Designing a minibinder against a Salinivibrio DUF3581 protein

The target is a DUF3581 domain-containing protein from Salinivibrio. Its binding site is a largely hydrophobic surface of beta strands, bordered by loops rich in arginine and lysine.

Target sequence: MKLEHYYTEQDGKLIFTRQQASDFAKRIAGDFNPIHDTDASRFCVPGDLLLSILLAKTGISEQIEIQFNGMISANTPLSIIETDDGVTVVDDNQKLYLTMTRHGQTRHDKALATEIAEHYVQFSGKNFPHIMVPLMREQQMMINTERPLVMYEKMSLAFDDLSINSADVALSDSVMQVSGKRGKVDLAFDFIVDGRRVGHGCKTMVASGLRPYCEEAIQNLVERFNARKQAYCATPATE

Starting binder, 79 residues: DDDEDEDIDILIKLFFFYLNGETYFKDEEEKEKAIKFLKDNGVDDADYFLNHYEEYDDDHPTIEILEDLFEKYLFFIYF

Backbone model:
């Protein structure tokens, strides 16, 4: 991917337009969540876009933990603040959007970082419906299909060896825990090179407003998602 | 507009508290804004609630108030 197509830098700060963030979600991540449509009433920049930029700019460490602290709005200037122990991303009002902690050696290789980020984002952006729907069916609980409330809380990466040029990402485990109307989804994954595991990670999403599972409601949501994907893929590139 | 954006930011922090029993406040001023927001929305024991999460089960009126606030103001959020 050409990561520089999906953000703007001005006076040392990151800025995302709605179009840049929407294109990343759809073209790179395969994520057709309507919150990333350019005309969404409550537009949100994908957290994975900011993650990808941080890896490219600050390198990949043997252990990385990321907390998503806030919802990223379009056209908000963001500052990346790097310290020995980690990275934070804030706006001009000191609102915190992302916290990264890191351990072990760090490899500063933009090409590797871009490869890892792209493979991870393609995994992460496709969690719905393939991974999420079976988990909800198993728990007999589901998100509100008319007004979903699901947040990407945190993720972690750990590498046994960073002497690699790329890695595939594969799901290794998935768990949904339900308490009342509350949900927590943990997706464990492996980094794989030539059939060998070279690292692992976990993605955590949190949800509220859970209700009893209804197959018709879920299938309606899946159909709406697929229709959005089909409409996007059928539209010619803007000339 | 600015007040509505601050309320949404507070609600996101309260959402993580509701799920985990912990949340990040930048400073004491931000925590006091969250306490005031909770009290203004019918959580009279807001300060106690933020310090005794484990005492509040799924059926507690305070939890129901939070759930109603999230459903009303935090919709279509997915990272």
């Amino acid at each position: 991917m050409k990561l520089e197509h999906y953000y703007t830098e001005q006076d040392g700060k990151l800025i995302f337009t709605r179009q840049q963030a929407s294109d990343f979600a759809k073209r790179i991540a395969g994520d057709f969540n309507p919150i990333h449509d350019t005309d969404a009433s409550r537009f949100c920049v994908p957290g994975d876009l900011l993650l990808s930029i941080l890896l490219a700019k600050t390198g990949i460490s043997e252990q990385i933990e990321i907390q998503f602290n806030g919802m990223i709005s379009a056209n908000t200037p963001l500052s990346i603040i790097e310290t020995d122990d980690g990275v934070t991303v804030v706006d001009d009002n000191q609102k915190l959007y992302l916290t990264m902690t890191r351990h072990g050696q760090t490899r500063h290789d933009k090409a590797l970082a871009t490869e890892i980020a792209e493979h991870y984002v393609q995994f992460s952006g496709k969690n719905f419906p393939h991974i999420m729907v079976p988990l909800m069916r198993e728990q007999q609980m589901m998100i509100n299909t008319e007004r979903p409330l699901v947040m990407y809380e945190k993720m972690s990466l750990a590498f046994d060896d960073l002497s690699i040029n790329s890695a595939d990402v594969a799901l290794s485990d998935s768990v949904m825990q339900v308490s009342g109307k509350r949900g927590k989804v943990d997706l464990a994954f492996d980094f794989i090179v030539d059939g060998r595991r070279v690292g692992h990670g976990c993605k955590t999403m949190v949800a509220s407003g859970l209700r009893p599972y209804c197959e018709e409601a879920i299938q309606n949501l899946v159909e709406r998602f697929n229709a959005r994907k089909q409409a996007y893929c059928a539209t010619p590139a803007t000339e | 507009d600015d007040d509505e954006d601050e309320d949404i930011d507070i609600l996101i922090k309260l959402f993580f508290f509701y799920l985990n029993g912990e949340t990040y406040f930048k400073d004491e001023e931000e925590k006091e804004k969250a306490i005031k927001f909770l009290k203004d929305n019918g959580v009279d024991d807001a300060d106690y609630f933020l310090n005794h999460y484990e005492e509040y089960d799924d059926d507690h009126p305070t939890i129901e108030i939070l759930e109603d606030l999230f459903e009303k103001y935090l919709f279509f959020i997915y990272f």

At the start, the binder's first helix lies across target Leu149, Met151 and Val206 and reaches target Arg182. Its fourth helix and C-terminal tail run past target Arg147 and Pro148. All structures and binding changes here come from computation, and none has been observed experimentally. Each mutant carries replacements in the binder and is compared with the current lead, the best design so far.

Mutant 1. F15D+F16N ranks far lower than the starting design. Binder Phe15 normally rests on target Leu149, Met151 and Ser208, and binder Phe16 on target Met151 and Glu153. With both rings exchanged for small polar groups, the binder cannot be placed reliably. Lost hydrophobic burial is the likely cause, though the two positions cannot be judged separately.

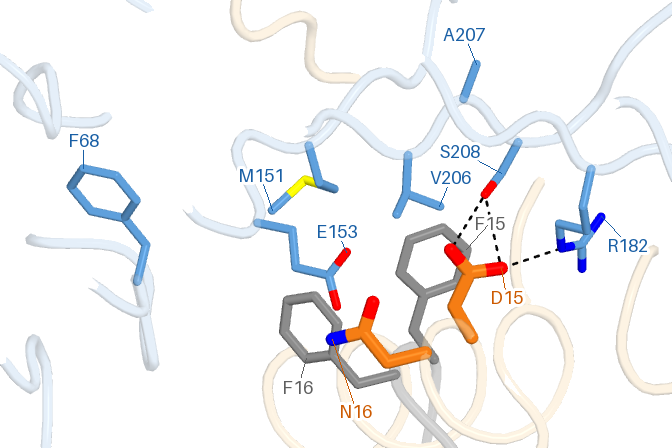
F15D+F16N near target Met151, Glu153 and Ser208, with old side chains in gray, new ones in orange and target residues in blue. Each close-up shows one of several predicted models, with close polar atoms joined by dashes; the description keeps to bonds found in a majority of the models.

Mutant 2. N20T+Y53Q+F70I+Y78Q underperforms in silico. Binder Asn20 and Tyr53 hydrogen-bond to target Glu153 and Arg182 respectively, and both bonds disappear. Binder Tyr78 lies against target Asn33, Val150 and Met205, whereas glutamine only grazes Asn33. Binder Ile70 gains packing on target Leu149, apparently too little to offset the losses.

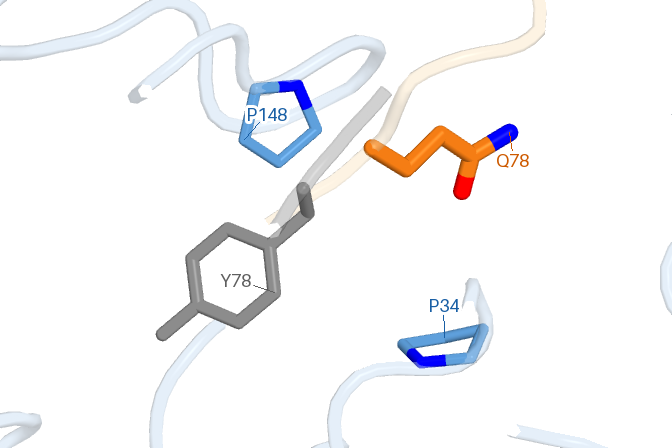
Y78Q beside target Pro34 and Pro148, with the old binder laid onto the new pose.

Mutant 3. Y53F is predicted to be harmless, leaving the ranking about the same. Removing the hydroxyl removes the hydrogen bond to target Arg182, which suggests that this bond contributes little by itself. The starting design remains the current lead.

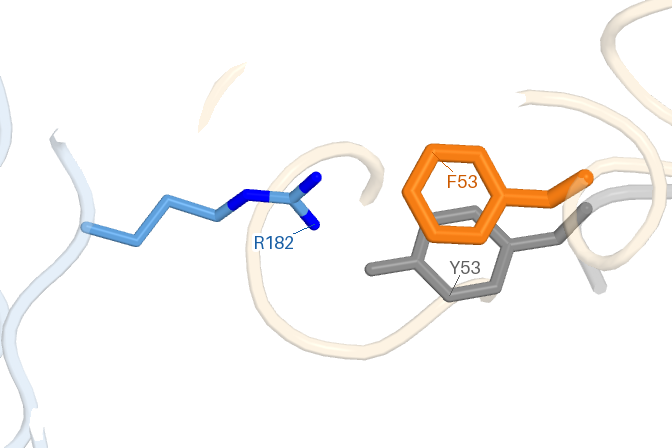
Y53F next to target Arg182.

Mutant 4. With Y18A, the design is predicted to bind more weakly. Binder Tyr18 leans on target Arg182 and hydrogen-bonds to target Ser208, while alanine retains only the backbone bond to Arg182. An aromatic ring offers a broad face to an arginine side chain, and a methyl group probably cannot stand in for it.

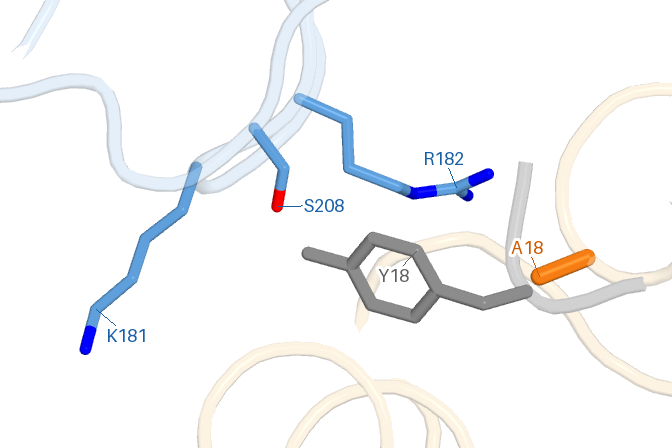
Y18A with target Lys181, Arg182 and Ser208.

Mutant 5. L19A outperforms the starting design in silico and becomes the current lead. Leucine touches target Arg182 and Val206, and alanine keeps only the latter. Meanwhile, binder Phe16, Tyr18 and Tyr24 gain packing on target Val206, Ser208 and Gln67 respectively, although a salt bridge to target Arg211 is lost. Leucine's branched shape may keep the neighboring residues from settling.

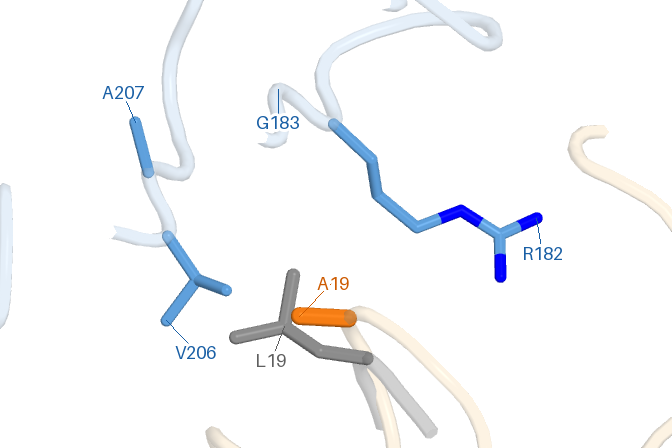
L19A among target Arg182, Gly183, Val206 and Ala207.

Mutant 6. I77V is predicted to be tolerated, ranking about level with the current lead, and is not kept. In the lead, binder Ile77 contacts target Asn33 and Pro148. Valine instead meets target Met71, Leu149 and Met151, and pairs its backbone with target Pro148 and Val150. The tail seems able to adopt different arrangements of similar merit.

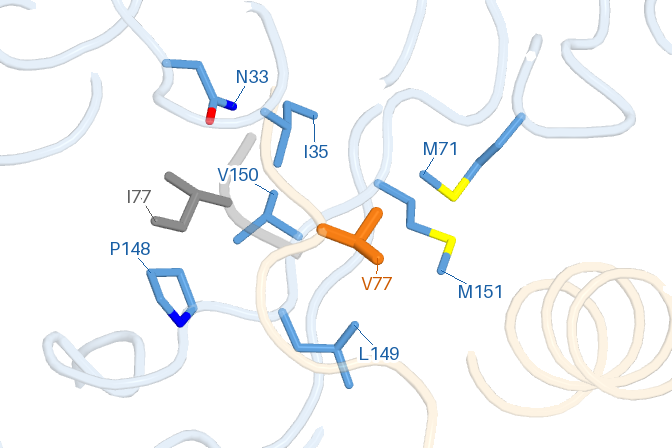
I77V with target Asn33, Met71 and Pro148 through Met151.

Mutant 7. Y18L+Y78V ranks lower. Binder Leu18 still touches target Arg182 but lacks tyrosine's hydrogen bonds to that residue and target Ser208. In the tail, binder position 78 trades target Val150 and Tyr152 for Met151. Smaller aliphatic groups may cover these surfaces less well than aromatic rings, but either replacement could be responsible.

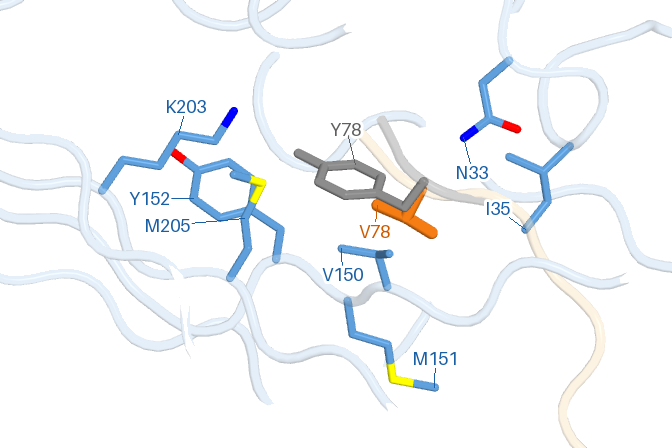
Y78V near target Val150, Met151 and Tyr152.

Mutant 8. K26Y+F70L is predicted to be harmful. Binder Lys26 donates a hydrogen bond to the backbone of target Gln94, whereas tyrosine simply rests against that residue. Nearby, binder Tyr24 leaves target Gln67 and Glu153 for Leu96. Binder position 70 hardly reaches the target with either side chain, so the contacts point toward the rearranged loop without settling the cause.

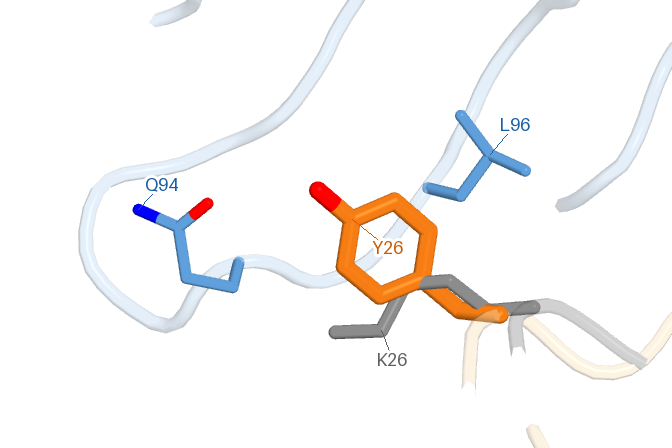
K26Y beside target Gln94 and Leu96.

Mutant 9. A19M+T62S+F75G+F76D is predicted to bind more tightly, and all four replacements enter the current lead. Binder Met19 extends across target Arg182, Val206, Ala207 and Ser208, its unbranched chain perhaps fitting where leucine is awkward. Binder Asp76 gives up phenylalanine's contacts with target Met71 and Met151 but forms a salt bridge with target Arg147. Binder Gly75 makes a backbone hydrogen bond to target Arg42, and binder Ile77 gains packing on target Ile35 and Arg42. Binder position 62 has no lasting target contact before or after. The gain belongs to the combination.

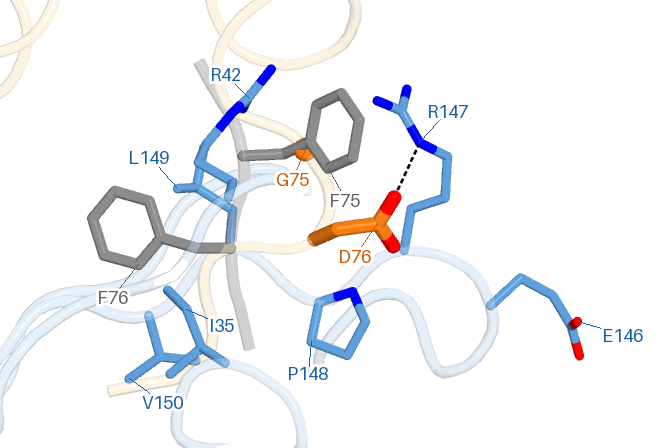
F75G+F76D with target Arg42, Arg147 and Pro148.

Mutant 10. F15I+M19Y+E71F+I77F underperforms by a wide margin in silico. Binder Ile15 keeps target Leu149 and Met151 but no longer reaches Val206 through Ser208. Binder Phe77 loses isoleucine's packing on target Ile35, Arg42, Met71 and Met151, along with the backbone pairing to target Val150. Binder Tyr19 and Phe71 both add contacts, a reminder that new contacts need not make up for lost ones.

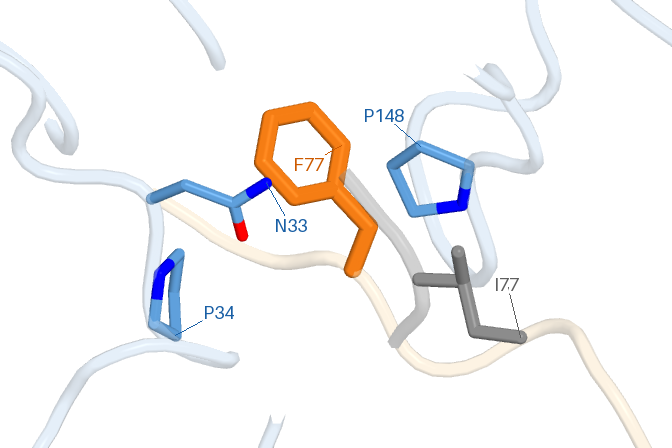
I77F near target Asn33, Pro34 and Pro148, with the old binder superimposed on the new pose.

Mutant 11. M19L+G75F+D76F+F79K is predicted to be severely damaging. The first three replacements restore starting residues, shrinking the reach of binder position 19 and removing the salt bridge to target Arg147. Binder Phe79 touches target Asn127 and Met205 and pairs with the backbone of target Val150, while lysine finds no stable partner. Making the tail more positive may also be unfavorable near the target's arginines.

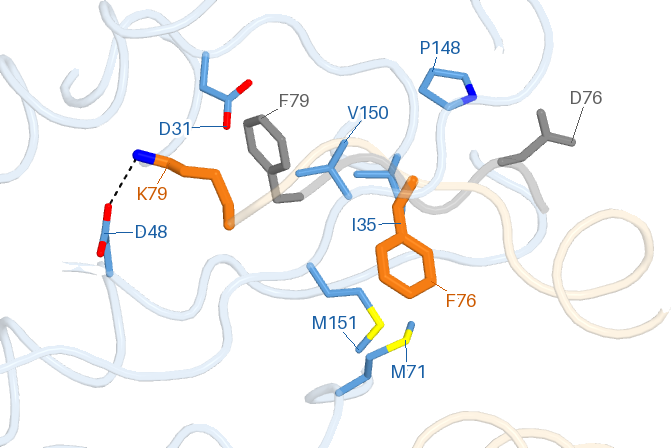
D76F+F79K with target Ile35, Met71, Pro148 and Val150.

Mutant 12. K72E+F79Q ranks higher and becomes the current lead. Binder Gln79 gives up several of phenylalanine's contacts but preserves the backbone pairing with target Val150. It also lies against target Met151 and hydrogen-bonds to the backbone of target Tyr152, a role well suited to an amide. Binder position 72 only brushes target Arg147 before and after, though reversing its charge could help at a distance. Either replacement may contribute.

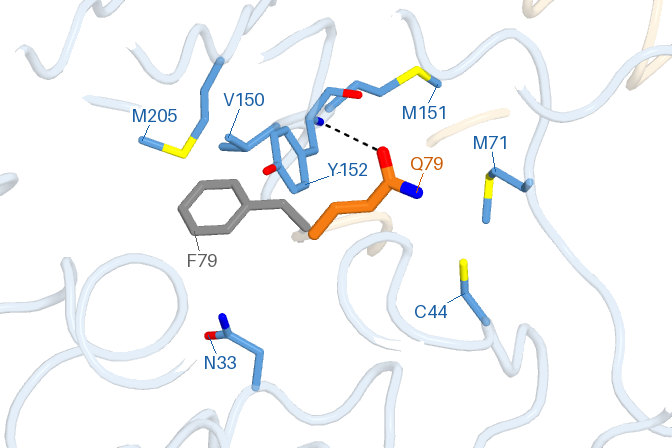
F79Q alongside target Val150, Met151 and Tyr152.

Mutant 13. Weaker binding is predicted for D76E+Q79I. Binder Glu76 keeps the negative charge and still touches target Arg147, yet the salt bridge is gone, perhaps because the extra methylene misplaces the carboxylate. Binder Ile79 loses the hydrogen bonds to target Val150 and Tyr152 and only skims the surface. Both changes plausibly loosen the tail.

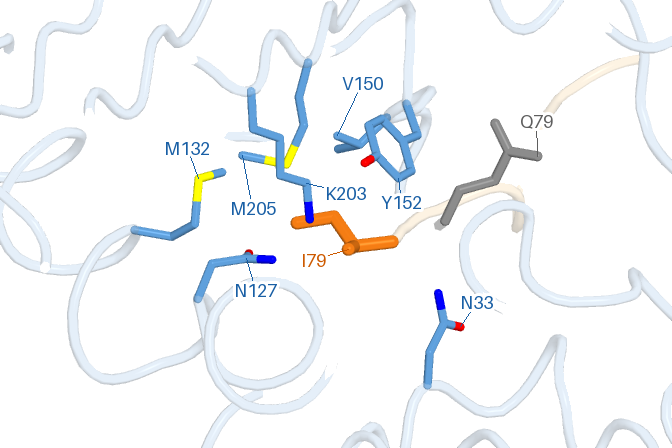
Q79I near target Asn33, Val150, Tyr152 and Met205.

Mutant 14. F15S+G75Y ranks far lower than the current lead. Binder Phe15 spans target Leu149, Met151 and Val206 through Ser208, whereas serine scarcely reaches Met151. Binder Tyr75 gains contact with target Arg42 and Arg147, but binder Asp76 stops packing against the latter. Uncovering the hydrophobic patch is a likely cause, consistent with mutants 1 and 10, though Phe15 is never replaced alone.

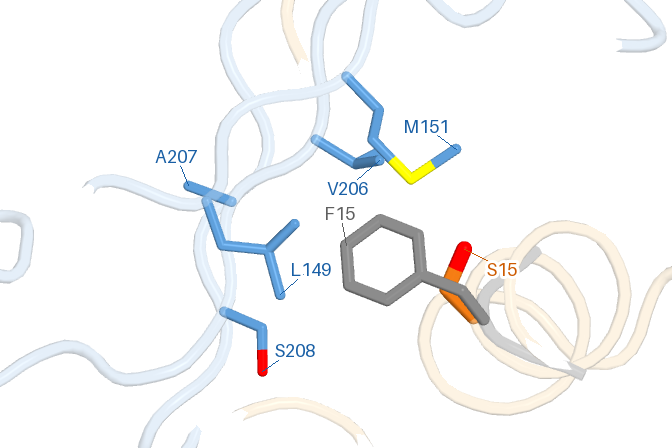
F15S over target Leu149, Met151 and Val206 through Ser208.

Mutant 15. N20H is predicted to be harmless, with no clear change in rank, and is not carried forward. Binder Asn20 hydrogen-bonds to target Glu153 and Lys184. Histidine loses the lysine but keeps the bond to the glutamate and adds packing against it, apparently an even trade.

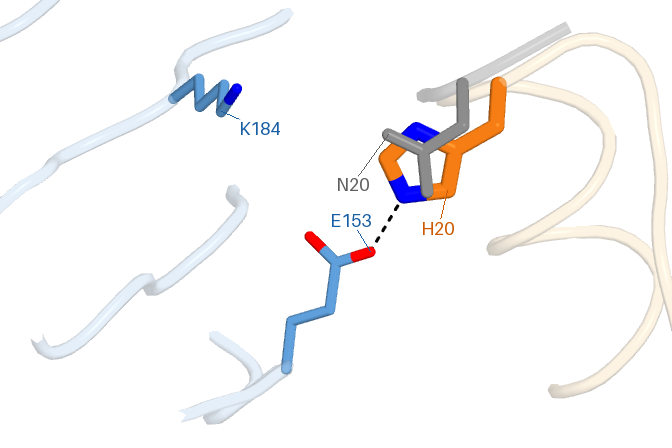
N20H with target Glu153 and Lys184.

Mutant 16. L74K is predicted to be damaging. Binder Leu74 sits against target Leu149, while lysine leaves that partner and only grazes target Arg42. Binder Met19 also loses contact with target Ala207 and Ser208. A positive charge probably suits neither the hydrophobic patch nor its arginine-bearing rim.

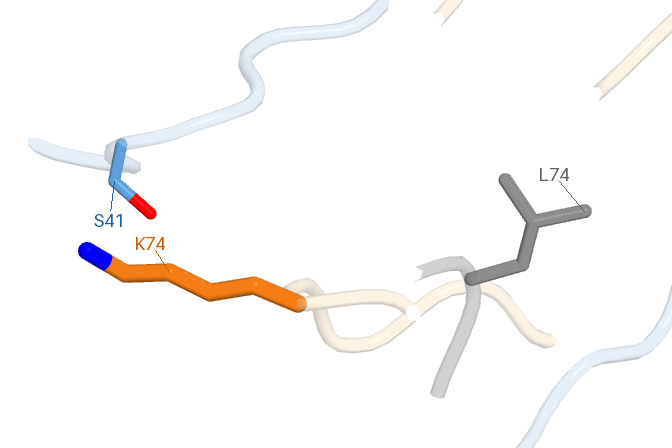
L74K near target Ser41, with the old binder overlaid on the new pose.

Mutant 17. D9W ranks about the same, so the current lead stands. Binder Asp9 forms a salt bridge with target Lys95, whereas tryptophan spreads over target Gly70, Lys95, Leu96 and Tyr97. Binder Glu6 takes over the salt bridge, which may explain why so large a chemical change is tolerated.

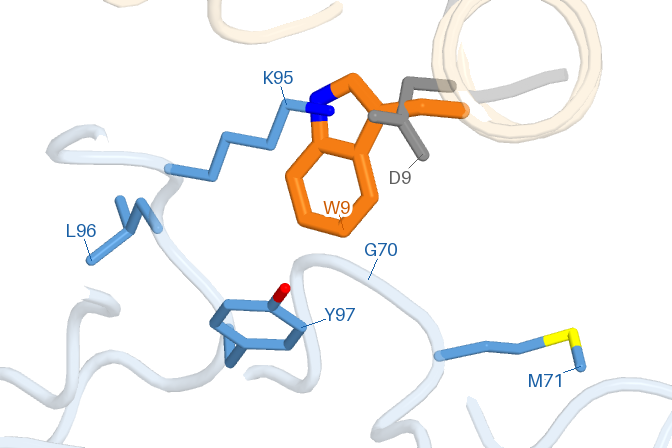
D9W beside target Gly70, Lys95, Leu96 and Tyr97.

The best design overall is mutant 12, which ranks far higher than the start and has a confidently predicted interface. It carries L19M+T62S+K72E+F75G+F76D+F79Q, with position 19 passing through alanine on the way.

Final sequence: DDDEDEDIDILIKLFFFYMNGETYFKDEEEKEKAIKFLKDNGVDDADYFLNHYEEYDDDHPSIEILEDLFEEYLGDIYQ

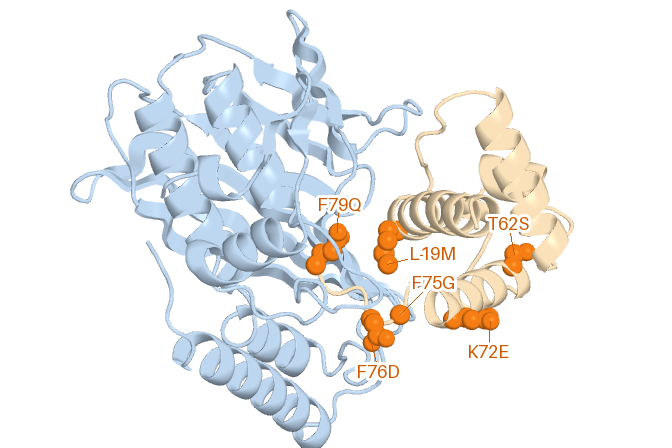
The final complex, with the target in pale blue, the binder in pale orange and side chains that differ from the start as orange spheres.

The predictions favor a binder that covers target Leu149, Met151 and Val206 with hydrophobic side chains, here supplied by binder Ile12, Phe15, Phe16, Met19 and Leu74. They also favor tyrosine at binder position 18, against target Arg182. At position 19, shape seems to matter more than size: alanine outranks leucine, and methionine belongs to a combination that ranks higher still.

Along the tail, the predictions favor backbone pairing with target Pro148 and Val150. The preferred binder has glycine at 75, aspartate at 76 facing target Arg147, an aliphatic residue at 77, tyrosine at 78 and glutamine at 79, although most of this evidence comes from combined replacements. Binder positions 9, 20 and 53 each accept an alternative with little effect. The changes to avoid are small or polar residues in place of the first helix's interface aromatics, lysine at 74, and tail replacements that break the backbone pairing or the salt bridge to target Arg147.